Mutating an antibody Fv against TusB

The target is the TusB protein from Vibrionaceae: MLHIVKSLNKLDLALQYRLNGDDILLVESATYAGNPKYYRHALLKRVLDNVFLLEEDVIARGILNLISDHISLISFDDFVELTAKHAQSISW

The starting Fv, numbered sequentially along each chain: VH: QVHLQQSGAELMKPGASVKISCKATGYFIRGLKHEWVKQRPGHGLEWLGEINPAKGTLHYNEKFKGKATFTTDTSSNTAYMQLSSLTSEDSAVYYCSRNDEESDKGYWGQGTSVTVSS VL: DIVMTQATPSIPVTPGESVSISCRSNKSLVDSDGYNRLYWFLQRPGQSPRLLIFRASNRASGVPDRFSGSGSGTAFTLRISRVEAADVGIYFCLQTLEYPKTFGAGTKLELK

All structures and binding effects here are model predictions, and experiments might show something different.

The first mutant carries heavy L32R, K33R and L58I. Leu32 rests against target His70, Ile71 and Ser72, Lys33 pairs backbone to backbone with target Asp69, and Leu58 has no stable contact. Compared with the start, its predicted binding is better, and it becomes the incumbent, the design that subsequent mutations build on. Heavy Arg32 forms a salt bridge with target Asp49 and hydrogen-bonds to the backbone of target Leu48 and His70, while heavy Arg33 touches Asp69 without the backbone bond. Arginine's reach and charge plausibly help, though the mutations cannot be credited separately.

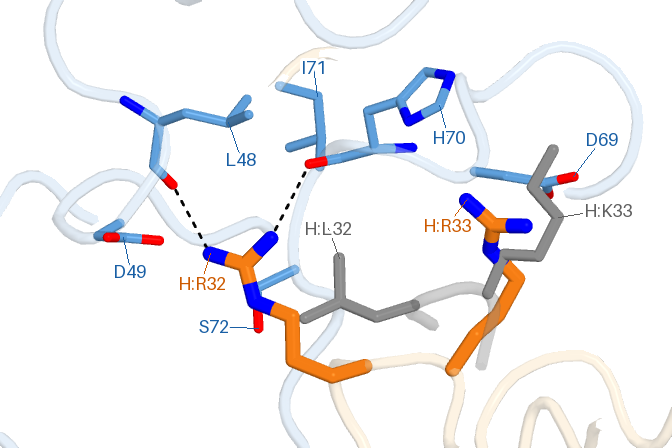
Heavy L32R and K33R near target Asp49, Asp69 and His70, with old side chains gray, new ones orange and target residues blue. Each close-up shows one of several predicted models, with close polar atoms joined by dashes; some don't hold up in repeat predictions, and the text doesn't count them.

Next come heavy F28Y, K105Y and Y107W. Phe28 lies against target Phe52, Ile74, Asp78, Glu81 and Leu82, while Lys105 forms a salt bridge with target Asp49, which Tyr107 grazes. Versus the incumbent, this mutant is predicted to be much the weaker binder. It cannot be placed reliably on the target, so lost charge pairing and added bulk are only possible causes.

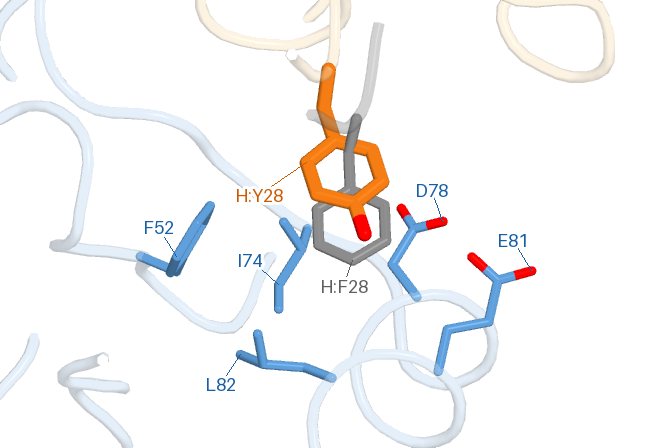
Heavy F28Y near target Phe52, Ile74 and Asp78.

Heavy F28R, R98H, D100I and E102Y alter the same phenylalanine, the salt bridges from Arg98 to target Asp49 and from Glu102 to target Lys45, and Asp100's hydrogen bond to target His70. In the model, this mutant binds far less tightly than the incumbent. No dependable pose emerges, perhaps because so many polar contacts are disturbed at once.

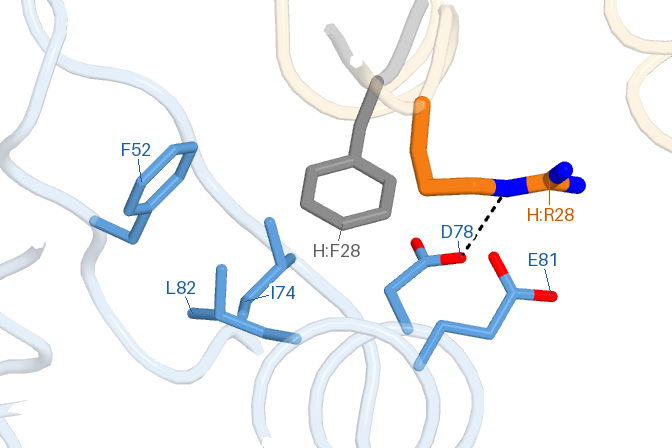
Heavy F28R near target Phe52, Asp78 and Glu81.

Heavy F28R is now paired with D100N, changing the ring against target Phe52 and the acid bonded to target His70's neighboring patch only after a related pair is tried: heavy N52V with D100N. In that pair, Asn52 only brushes target Asp69. For N52V with D100N, predicted binding strength shrinks. Val52 rests on target Asp69 and Asn100 keeps the hydrogen bond to target His70, but heavy Phe28 loses target Glu81 and Leu82, and heavy Gly31 loses its backbone bond to target Ser72. The cost may lie in those indirect shifts.

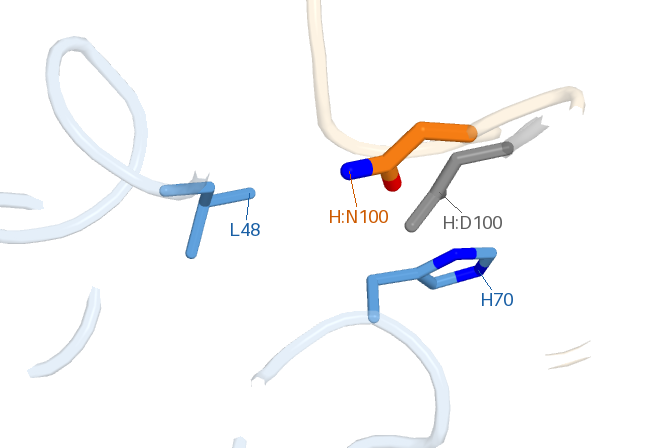
Heavy D100N near target Leu48 and His70.

Heavy F28R with D100N follows, replacing the ring on target Phe52 and Ile74 and the acid beside target His70. Set against the incumbent, its computed binding is far worse. With no trustworthy structure, the loss of hydrophobic packing at position 28 is only a guess at the cause.

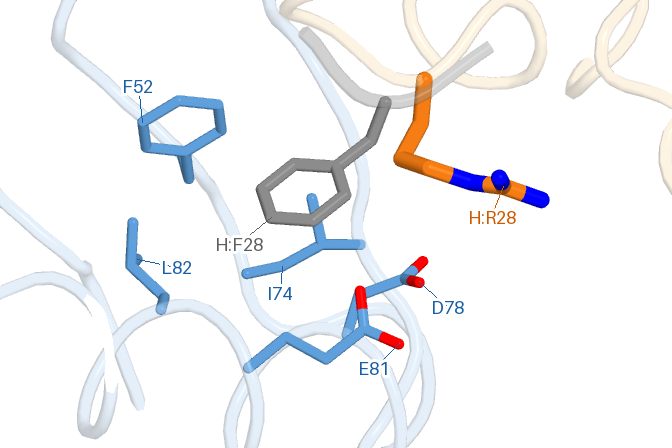
Heavy F28R near target Phe52, Ile74 and Leu82.

Another mutant combines heavy F28R and D100N with A54G and R98N. Ala54 touches target Leu73, and Arg98 pairs with target Asp49. Versus the incumbent, this is expected to be the stronger binder, and all four mutations are kept. Heavy Arg28 lies along target Phe52, forms a salt bridge with Asp78 and bonds through its backbone to Ser72. Heavy Asn100 keeps the bond to target His70, heavy Gly54 and Asn98 make only glancing contacts, and heavy Arg30 gains a backbone bond to target Leu73. Since F28R with D100N fared badly, A54G, R98N or both make the difference, possibly by letting the loops settle differently.

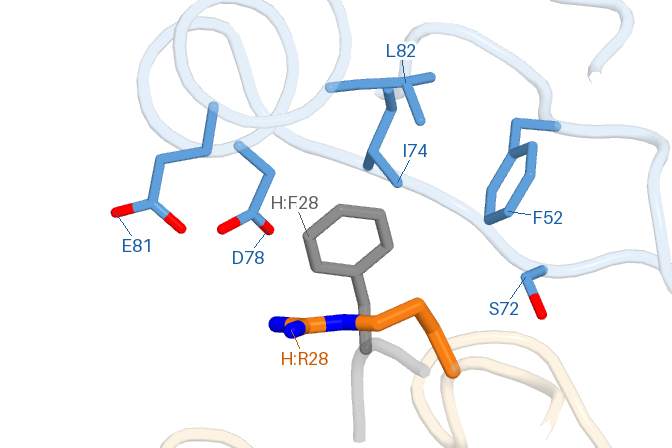
Heavy F28R near target Phe52, Ser72 and Asp78.

Heavy N100S and S103I change the asparagine bonded to target His70 and a serine that skims target Lys45 and Leu48. By prediction, this mutant may well bind about as tightly as the incumbent, which stays. Ser100 loses the hydrogen bond, but heavy Asn98 takes it up. Ile103 meets target Leu48, and heavy Asp104 pairs with target Lys45. The gains and losses may cancel.

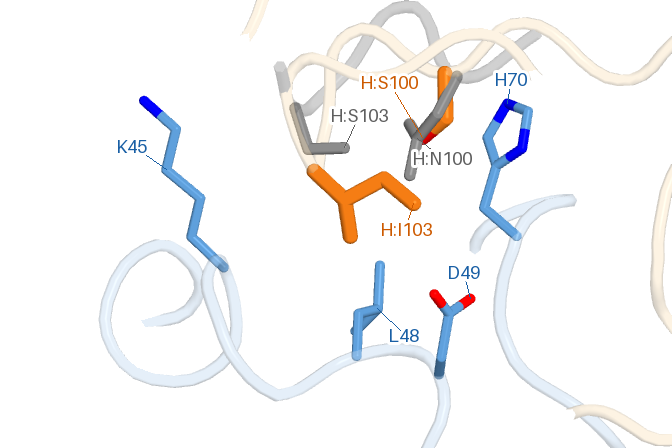
Heavy S103I and N100S near target Lys45, Leu48 and His70.

Heavy R33Y, G54P and N98V come next. Arg33 now holds target Asp69 by both a salt bridge and a backbone bond, while Gly54 and Asn98 hardly reach the target. Modelled binding strength drops sharply. The pose is uncertain, but losing the positive charge or stiffening a loop with proline could be responsible.

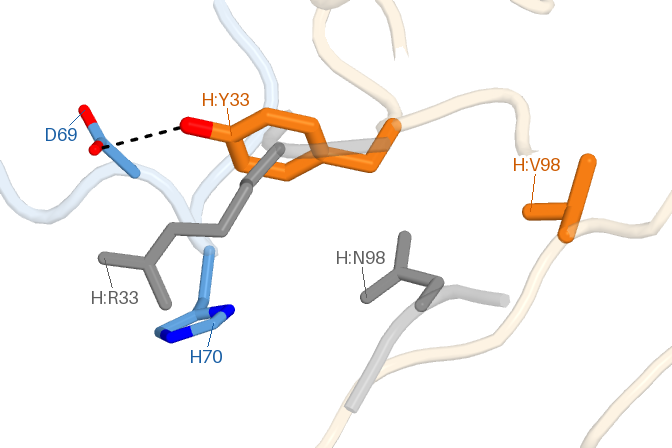
Heavy R33Y and N98V near target Asp69 and His70.

Heavy N52V returns, this time with D104G. Asn52 currently hydrogen-bonds to target Asp69, and Asp104 has no lasting contact. Measured by the model against the incumbent, binding is predicted to be better, and both mutations are carried forward. Val52 sits against target Asp69, heavy Lys55 gains a bond to the backbone of target Ser68, and heavy Glu102 meets target Leu48, although heavy Asn100 loses its hydrogen bond. Light Arg55 also no longer lies near target Lys45, which may ease repulsion. N52V appeared in a losing mutant earlier, so valine alone cannot be given the credit.

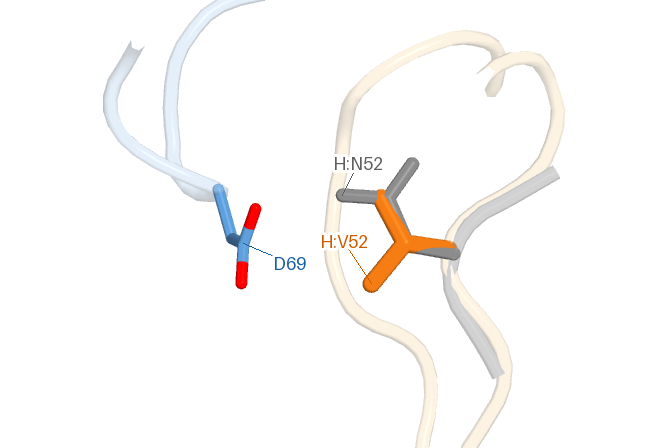
Heavy N52V near target Asp69.

Light Y35N and K101Y replace residues with no consistent hold on the target. Versus the incumbent, this mutant is predicted to be about as good a binder, and it is not adopted. Neither new side chain engages the target, which probably explains the lack of change.

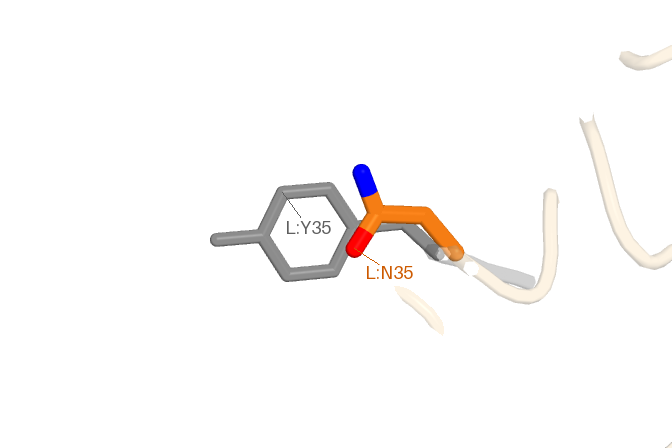
Light Y35N, with no target residue close enough to draw.

Heavy H34M with light K101Y also changes residues that lack stable target contacts. The model suggests that this mutant binds about as tightly as the incumbent, which remains. Both positions stay unengaged, and a new contact between heavy Lys55 and target Ile67 brings no evident benefit.

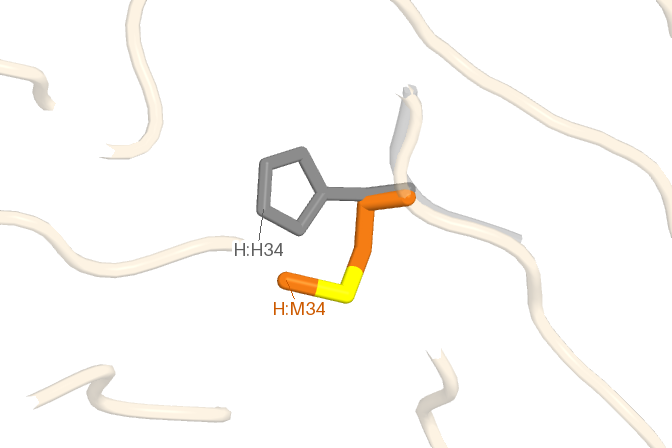
Heavy H34M, with no target residue close enough to draw.

Heavy R32H, N100I and S103Y are tried together. Arg32 links target Asp49 with the stretch from His70 to Ser72, Asn100 leans on target His70, and Ser103 grazes target Lys45 and Leu48. Predicted binding strength falls steeply. No reliable arrangement is found, but histidine, shorter and mostly neutral, is unlikely to reproduce the arginine's salt bridge.

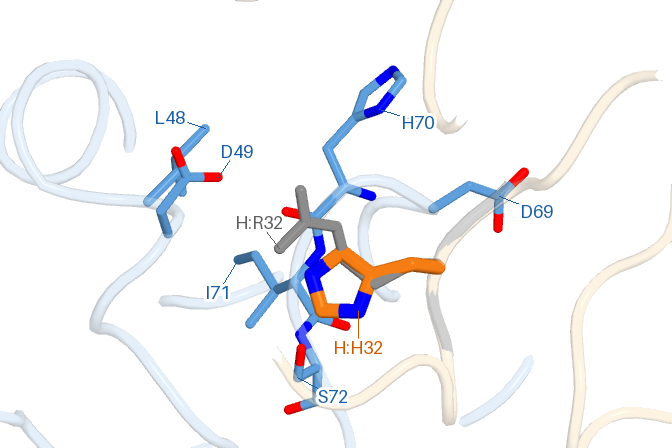
Heavy R32H, laid onto the earlier design's pose, near target Asp49, His70 and Ser72.

Heavy R32F and Y107N both change partners of target Asp49, which forms a salt bridge with Arg32 and a hydrogen bond with Tyr107. Compared with the incumbent, computed binding is far worse. Phe32 still touches target His70 and Ile71, but Asn107 makes no stable contact, and neither engages Asp49. Packing alone apparently cannot replace those polar bonds.

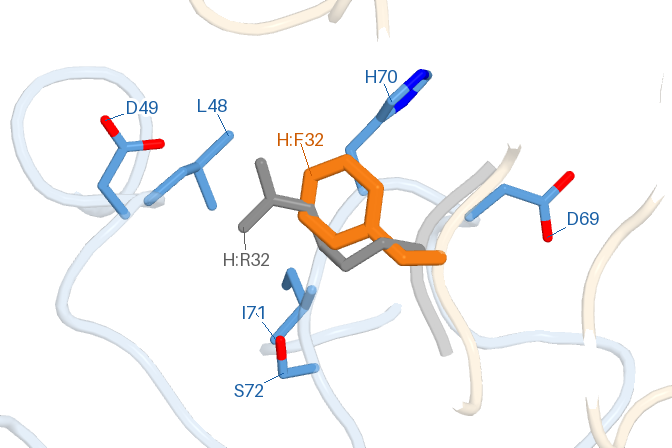
Heavy R32F near target Asp49, His70 and Ile71.

Heavy R33G and E102A change the arginine paired with target Asp69 and a glutamate that hydrogen-bonds to target His41 and Ser68. Versus the incumbent, this is expected to be a much weaker binder. Gly33 keeps only the backbone bond, and Ala102 just brushes target Lys45, Leu48 and His70. The missing side-chain bonds, at one position or both, are the likely cause.

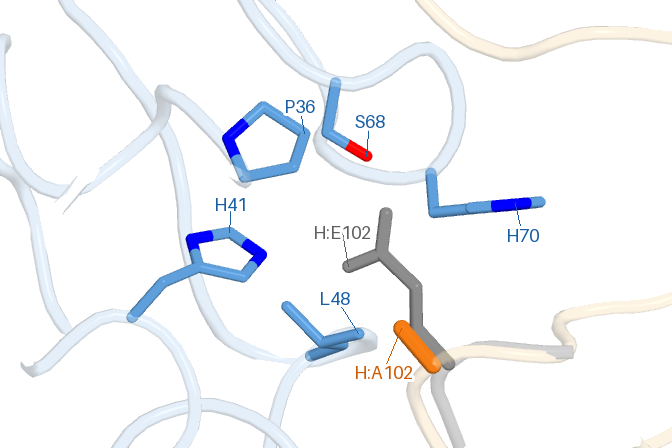
Heavy E102A near target His41, Ser68 and His70.

Heavy R30M, R33N, N100H and E102L alter the arginines paired with target Glu55 and Asp69, the asparagine against target His70, and the glutamate bonded to target His41 and Ser68. This mutant is predicted to bind far less tightly than the incumbent. Its placement is unresolved, though removing positive charges that face acidic residues is a plausible cost.

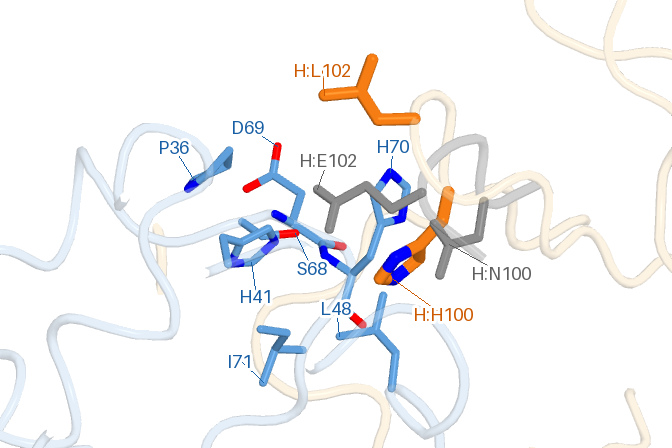
Heavy E102L and N100H, laid onto the earlier design's pose, near target His41, Ser68 and His70.

The best design overall carries heavy F28R, L32R, K33R, N52V, A54G, L58I, R98N, D100N and D104G. It is predicted to bind far better than the start, with moderate confidence in the modelled interface.

Its sequence is: VH: QVHLQQSGAELMKPGASVKISCKATGYRIRGRRHEWVKQRPGHGLEWLGEIVPGKGTIHYNEKFKGKATFTTDTSSNTAYMQLSSLTSEDSAVYYCSNNNEESGKGYWGQGTSVTVSS VL: DIVMTQATPSIPVTPGESVSISCRSNKSLVDSDGYNRLYWFLQRPGQSPRLLIFRASNRASGVPDRFSGSGSGTAFTLRISRVEAADVGIYFCLQTLEYPKTFGAGTKLELK

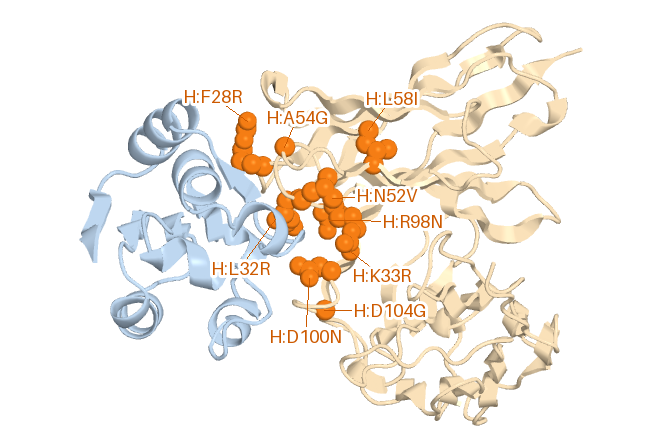
The final complex, with the target pale blue, the binder pale orange and side chains that differ from the start as orange spheres.

The predictions favor a first heavy-chain binding loop rich in arginine. Heavy Arg30, Arg32 and Arg33 pair with target Glu55, Asp49 and Asp69, respectively, and the loop also bonds to the target's backbone between Asp69 and Leu73. Heavy position 28 covers target Phe52 with phenylalanine or arginine, the latter succeeding only alongside A54G and R98N. Around this core, the favored design has heavy Val52 and Lys55 at target Asp69, heavy Tyr107 at target Asp49, a small polar residue at heavy 100 against target His70, and heavy Glu102 bonding to target His41 and Ser68.

The predictions disfavor combinations that remove the arginines at heavy 30, 32 or 33, put larger or hydrophobic residues at heavy 100, or replace heavy Glu102 or Tyr107, although none of these changes was tested alone. The light-chain mutations tried offer no predicted gain.